# Antibody variants against a Bacillus HEPN domain-containing protein

An aspartate stands out on a helix of this Bacillus HEPN domain-containing protein, beside an isoleucine and among other acidic residues. The binder facing it is an antibody Fv.

Target: MKNFSEANLWFEIADSDLRASNHLLSLIPIPFAIICYHCQQCAEKYLKGYLTLKGTHPPKTHNLLLLAKECAEFNMEFNDLIDDCAELNSYAIEVRYPYFEELNKTDVSQAIKSAGNIKSFVLETIK

Starting design: VH: QVQLVQSGAEVKKPGSSVKVSCKASGGTFSYSQIHWVRQAPGQGLEWIGRIKIKKGTTNYNQKFKGRATITADKSTSTAYMELSSLRSEDTAVYYCARGELGFYLLFDYWGQGTLVTVSS VL: QIQLTQSPSSLSASVGDRVTITCSASSSRGLLYWYQQKPGKAPKAWIYYTSNLESGVPSRFSGSGSGTDYTLTISSLQPEDFATYYCQQLLSKIFTFGGGTKVEIK

Predicted complex (target, then binder):
Amino acid sequence: MKNFSEANLWFEIADSDLRASNHLLSLIPIPFAIICYHCQQCAEKYLKGYLTLKGTHPPKTHNLLLLAKECAEFNMEFNDLIDDCAELNSYAIEVRYPYFEELNKTDVSQAIKSAGNIKSFVLETIK
Amino acid sequence: QVQLVQSGAEVKKPGSSVKVSCKASGGTFSYSQIHWVRQAPGQGLEWIGRIKIKKGTTNYNQKFKGRATITADKSTSTAYMELSSLRSEDTAVYYCARGELGFYLLFDYWGQGTLVTVSS
Amino acid sequence: QIQLTQSPSSLSASVGDRVTITCSASSSRGLLYWYQQKPGKAPKAWIYYTSNLESGVPSRFSGSGSGTDYTLTISSLQPEDFATYYCQQLLSKIFTFGGGTKVEIK
């Protein structure tokens, strides 16, 4: 009960990141980097929420591959998320610097898809 | 212990196809990725593509898209790479490699290599 | 497409030398790896995520890099280190190898 309650706090904040990402598509010009950052944040918080539900303290990291590896210790099906985690991993920190490479609509579309895949996977796994 | 054992060397004519097999033992094949990498004589490594065994999902180096086909058979724990429309520059050692189970995405186990010679 | 440029393509060095190999990527978003290959053998995983040594890799090896520029350094070259080293990048489900750097005994 306590673990479920705490995990849901992570999921609620993660959902706010994904909603923001989708809404930011309506801005002119489209803030591609900001959208991808929030996609990464959604994924990070879903993985941390899963670890919290499993009774562990999630590490203080933005590395989605490390978080998914820890989740896989409880359920090997998390290996299915490797590509989505790899896709989003650079959007944690580097995307915020002005010399980060240019992003486009395809990058954003893939980032939103990857964040959604991770969210759906975590929610299905915990049922 | 994880092992990857490949099929034997092949001599092929230009324009034909080759299919190399890679049989895995040990570990959990269903959650694996099997990668194919080639190395022409005296040259560097070149990634061809991969298959994610669980769903059969593939990704290819664009250079080989349309010529390379990667498949797997879960019941025999075997992956295959078929390369069509062979040319002399396709002469190489072909390796299969397994992505480490977990999340490093590095190639930690390699087959012994299969020499494919394309000669007219 | 991702391009990885390794330099030098080959080098000669003496036992005990400090050796540095570089890898320049066309994209900063990828994950970067290093492999060691000895003649007639399959490559071995060496370094993952830019700087983490694989199990069994001697501490004289180090990896570093940021953005598009990466290095592998051997602080004091040993006889068993003579090999070809390849960098590799993963980006958007595509794996790309650099051209390799052959390290030879002088």

Binder residues are labelled heavy or light and numbered sequentially along each chain. All structures and binding outcomes here are computed, not measured. Each candidate is made from, and compared with, the baseline, the best design so far.

## Candidate 1

What does heavy Leu105Gly do?

The calculation strongly disfavors it. The CDR-H3 leucine rests against target Ile82, and with glycine no reliable complex is predicted. Removing the side chain probably leaves a hydrophobic gap.

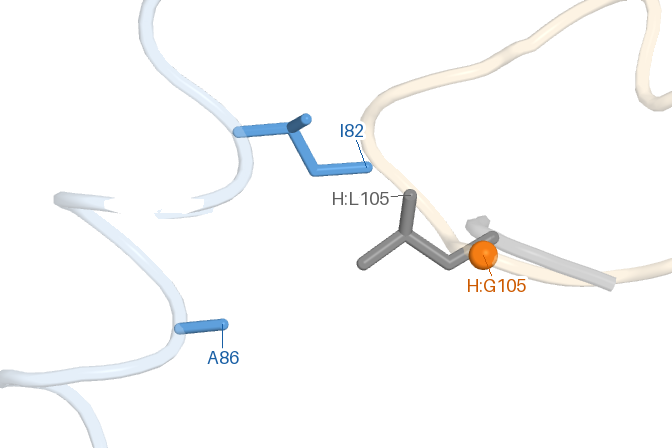
Heavy Leu105Gly near target Ile82 and Ala86, with the old side chain gray, the new residue orange and the target blue. In every panel, a dashed line is a polar contact in that particular model; the text goes by what most predictions agree on, which may be fewer bonds.

## Candidate 2

How does light Ser27Gly fare?

It underperforms badly in silico. The CDR-L1 serine hydrogen-bonds to target Glu101, which glycine only grazes. Light Ser28 gains a bond to that glutamate's backbone, apparently too little compensation.

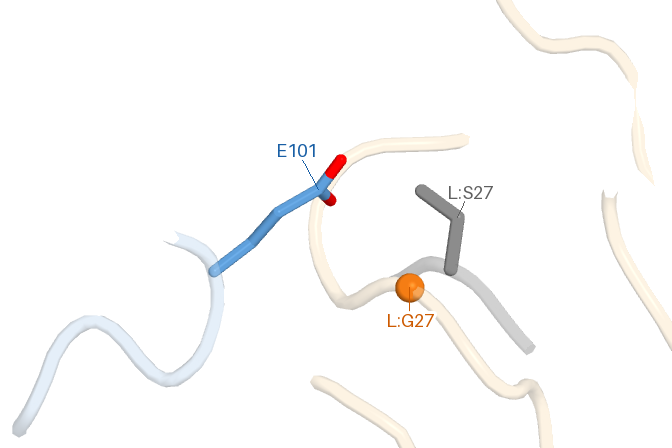
Light Ser27Gly beside target Glu101.

## Candidate 3

What follows from heavy Lys54Arg/Gly102Pro?

The pair is expected to help and becomes the baseline. In CDR-H2, arginine keeps lysine's salt bridge to target Asp80 but drops the one to Glu77. In CDR-H3, proline brushes target Asn79 and Ile82, where glycine had no lasting contact.

Heavy Lys55 gains a bridge to target Asp80, while heavy Tyr31 loses its hydrogen bond to target Glu77 and light Leu31 its packing against target Leu65. Proline may stiffen the loop, but neither mutation can be credited alone.

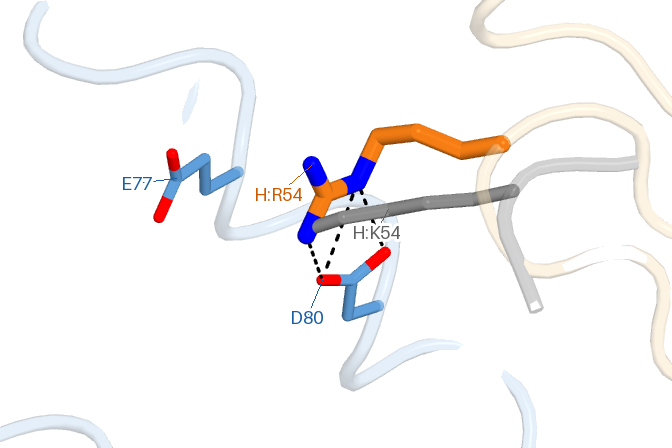
Heavy Lys54Arg beside target Glu77 and Asp80.

## Candidate 4

What about heavy Leu105Trp/light Ser92Asp?

Together they are expected to hurt greatly. Leucine touched target Ile82 and serine hydrogen-bonded to target Glu87; now the binder's placement is uncertain. Tryptophan may be too bulky, aspartate may repel the glutamate, or both.

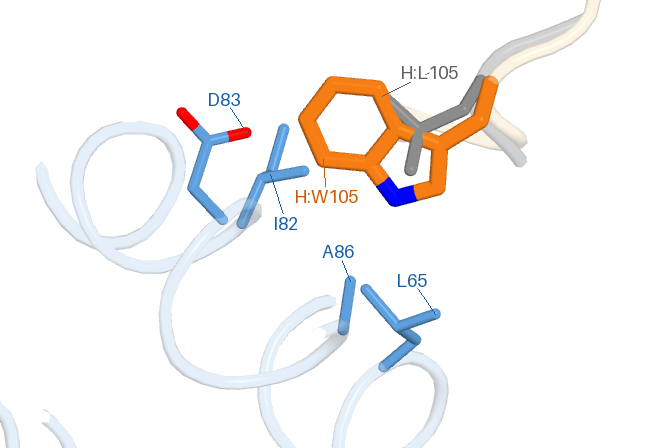
Heavy Leu105Trp overlaid on the earlier pose, with target Leu65, Ile82, Asp83 and Ala86.

## Candidate 5

How does heavy Arg54Gly compare?

It falls far below the baseline in silico. Glycine cannot form arginine's salt bridge to target Asp80, and no convincing complex emerges. This acidic patch seems to need a long, positive side chain.

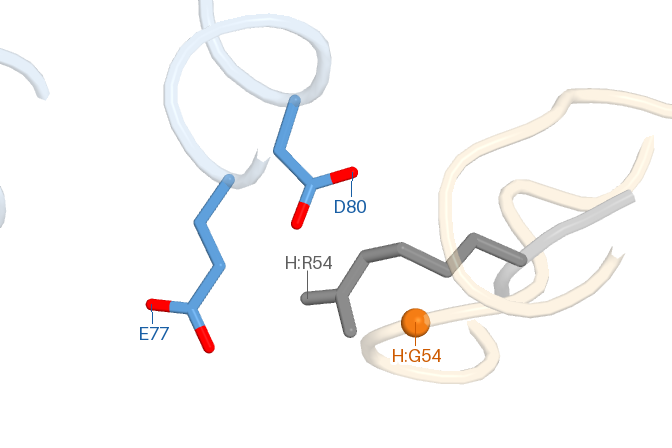
Heavy Arg54Gly near target Glu77 and Asp80.

## Candidate 6

What comes of heavy Arg50Glu/light Arg29Tyr?

The combination is heavily disfavored by the calculation, with no dependable pose. Heavy Arg50 paired with target Asp83, which glutamate would likely repel. Light Arg29 lay against target Ser90, Tyr91, Phe100, Glu101 and Leu103, hydrogen-bonding to Tyr91 and forming salt bridges with Glu101 and Asp107. Tyrosine cannot supply that charge. Either mutation could explain the result.

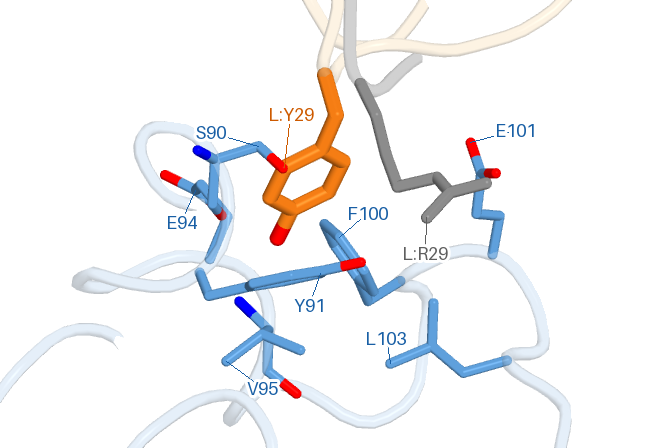
Light Arg29Tyr overlaid on the earlier pose, with target Ser90, Tyr91, Glu101 and their neighbors.

## Candidate 7

Where does heavy Tyr104Asp/light Lys93Asp rank?

It underperforms severely in silico. Tyrosine leaned on target Lys69 and lysine on target Asp83, and the variant finds no settled position. Lost aromatic packing and repulsion from target Asp83 are both plausible causes.

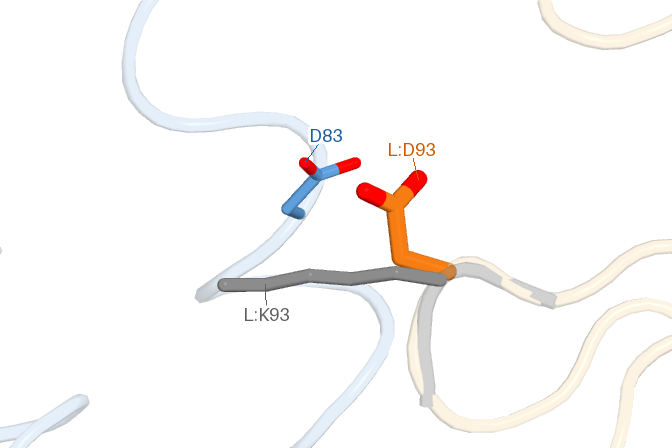
Light Lys93Asp overlaid on the earlier pose, beside target Asp83.

## Candidate 8

What does heavy Thr28Asn/light Lys93Ile do?

The calculation shows no real preference, so the baseline stays. Asparagine, like threonine, only skims target Met76. Isoleucine preserves the packing against target Asp83, suggesting that light position 93 does not need a positive charge.

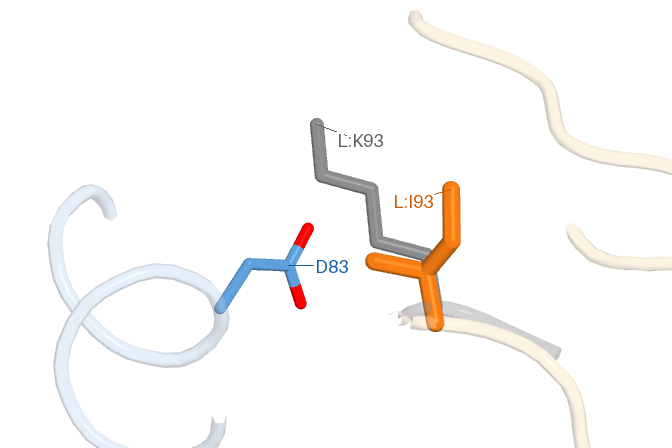
Light Lys93Ile beside target Asp83.

## Candidate 9

How does light Ser92Gly fare?

It is expected to hurt. The CDR-L3 serine's hydrogen bond to target Glu87 gives way to a faint contact. That bond need not be the cause, since glycine also removes bulk and may loosen the loop.

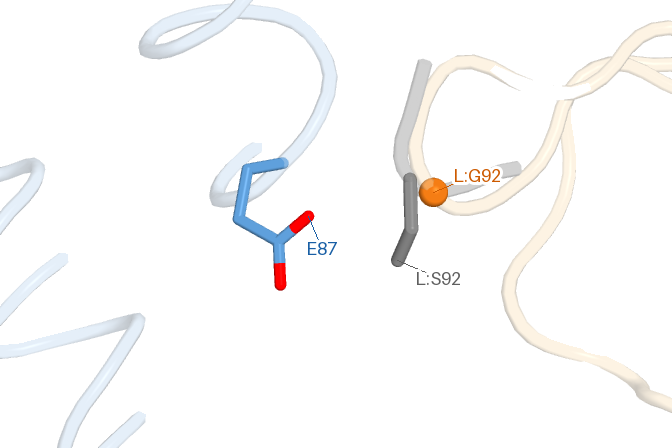
Light Ser92Gly beside target Glu87.

## Candidate 10

What follows from light Leu90Tyr?

The calculation favors it, and it joins the baseline. Leucine had no persistent target contact, whereas tyrosine hydrogen-bonds to target Asp83 and packs against Ala86. Its longer reach and polar tip probably suit this mixed surface. Heavy Arg54 also gains a bridge to target Glu77, while heavy Tyr31 loses packing against target Asn79.

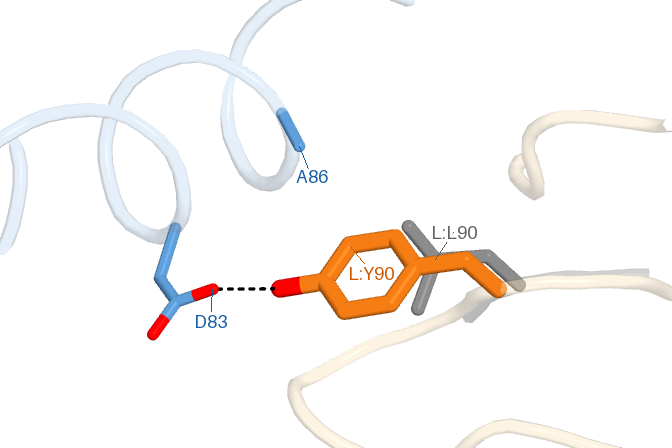
Light Leu90Tyr beside target Asp83 and Ala86.

## Candidate 11

What about light Tyr49Leu?

It performs about equally in silico and is not kept. Both side chains rest on target Leu65, so this CDR-L2 contact apparently needs no aromatic ring.

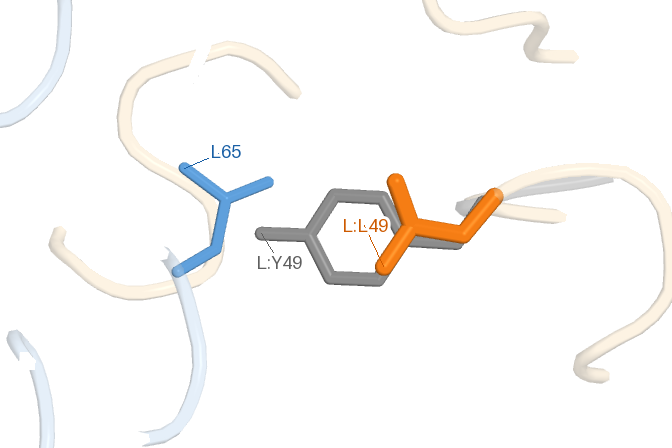
Light Tyr49Leu beside target Leu65.

## Candidate 12

How does light Tyr49Arg compare?

It is expected to hurt substantially. Tyrosine packed against target Leu65, but with arginine the complex cannot be placed reliably. A charged group probably suits this hydrophobic spot less than tyrosine or leucine does.

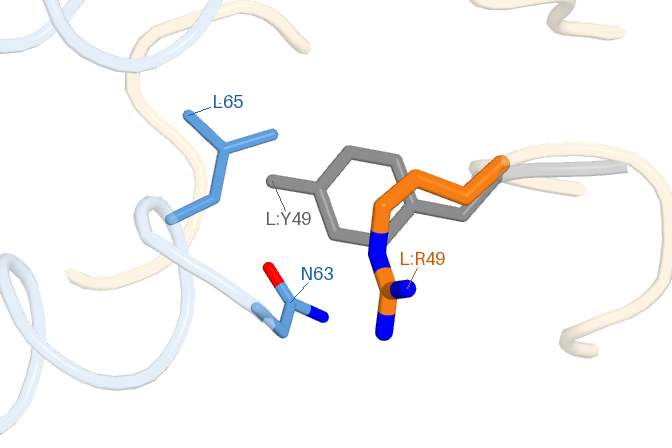
Light Tyr49Arg overlaid on the earlier pose, near target Asn63 and Leu65.

## Candidate 13

What comes of heavy Leu101Asn?

Outperforming the baseline in silico, it is carried forward. Leucine, initially against target Asn79, has no stable contact by this stage, while asparagine packs against target Lys69. Heavy Tyr31 regains target Asn79, and heavy Pro102 settles onto target Ile82. A polar residue near the lysine may seat CDR-H3 better.

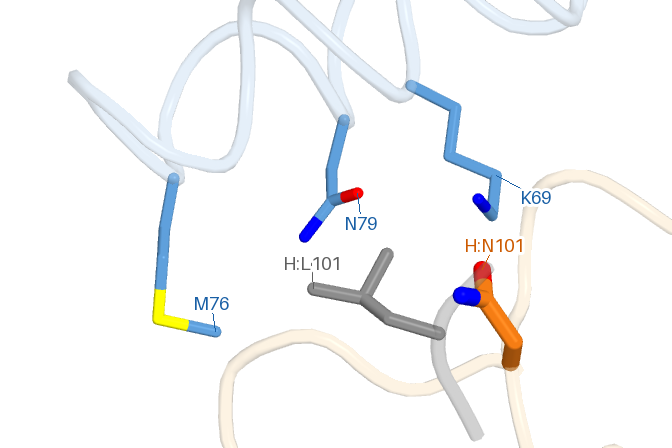
Heavy Leu101Asn with target Lys69, Met76 and Asn79.

## Candidate 14

Where does heavy Asn101Asp rank?

It is roughly level in the calculation, so asparagine stays. Packing against target Lys69 becomes a salt bridge, but heavy Phe103 loses its packing against target Phe78. The gain and loss may cancel.

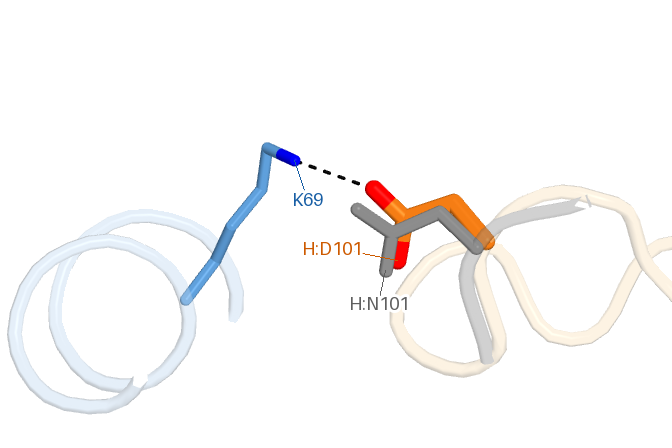
Heavy Asn101Asp beside target Lys69.

## Candidate 15

What does heavy Lys55Arg do?

Little change is expected, and lysine remains. Either residue forms a salt bridge with target Asp80, suggesting that the shape of the positive group matters little here.

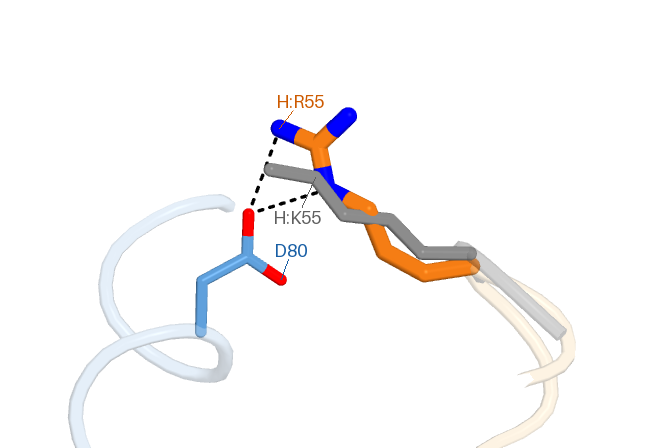
Heavy Lys55Arg beside target Asp80.

## Candidate 16

How does light Ser92Asn fare?

It roughly ties in silico and is not adopted. Asparagine loses the hydrogen bond and hardly reaches target Glu87, just as glycine did. The contacts therefore do not explain why glycine fares worse.

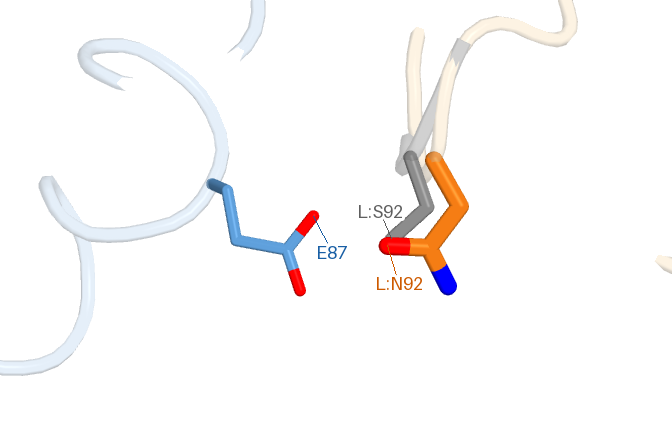
Light Ser92Asn beside target Glu87.

## Candidate 17

What follows from heavy Tyr31Phe/light Leu31Arg?

The calculation rates the pair about neutral, leaving the baseline unchanged. Phenylalanine keeps tyrosine's packing against target Met76 and Asn79 and adds Glu77. Arginine lies against target Leu65, which leucine only grazed. The added contact brings no evident advantage.

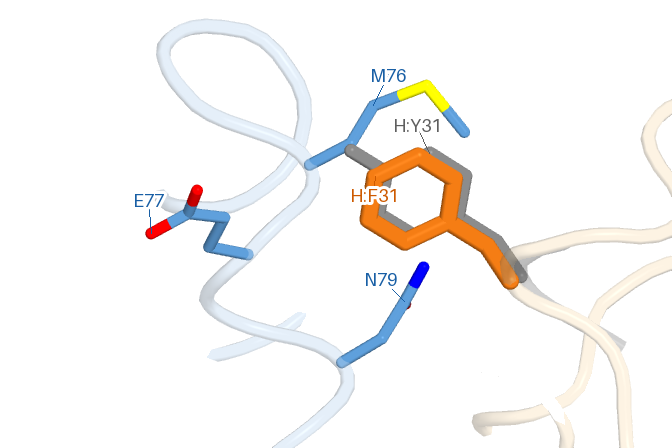
Heavy Tyr31Phe with target Met76, Glu77 and Asn79.

## What this target wants

Candidate 13 is the best overall, far outperforming the start in silico with a confidently predicted interface. It carries heavy Lys54Arg/Leu101Asn/Gly102Pro and light Leu90Tyr.

Final design: VH: QVQLVQSGAEVKKPGSSVKVSCKASGGTFSYSQIHWVRQAPGQGLEWIGRIKIRKGTTNYNQKFKGRATITADKSTSTAYMELSSLRSEDTAVYYCARGENPFYLLFDYWGQGTLVTVSS VL: QIQLTQSPSSLSASVGDRVTITCSASSSRGLLYWYQQKPGKAPKAWIYYTSNLESGVPSRFSGSGSGTDYTLTISSLQPEDFATYYCQQYLSKIFTFGGGTKVEIK

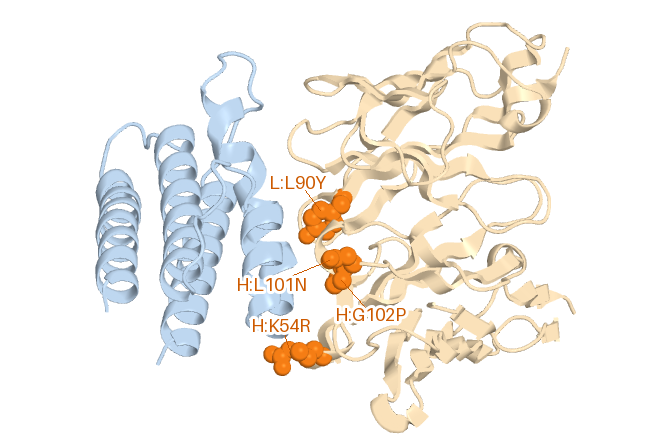
The final complex, with the target pale blue, the binder pale orange and side chains that differ from the start as orange spheres.

The predictions favor positive side chains facing the target's acids: heavy Arg50 and Lys52 at target Asp83, heavy Arg54 at target Glu77 and Asp80, lysine or arginine at heavy position 55, and light Arg29 at target Glu101 and Asp107. Hydrogen-bond donors complement them, with light Ser27 and Ser28 at target Glu101 and light Tyr90 at target Asp83.

In CDR-H3, they favor close packing. Heavy Pro102, Phe103 and Leu105 cover target Ile82, while heavy Tyr104 and a small polar residue at heavy position 101 meet target Lys69.

They disfavor glycine at heavy positions 54 and 105 or light positions 27 and 92, and arginine at light position 49, where tyrosine or leucine serves. New acids facing target Asp83 or Glu87 also look best avoided, although that evidence comes only from paired mutations.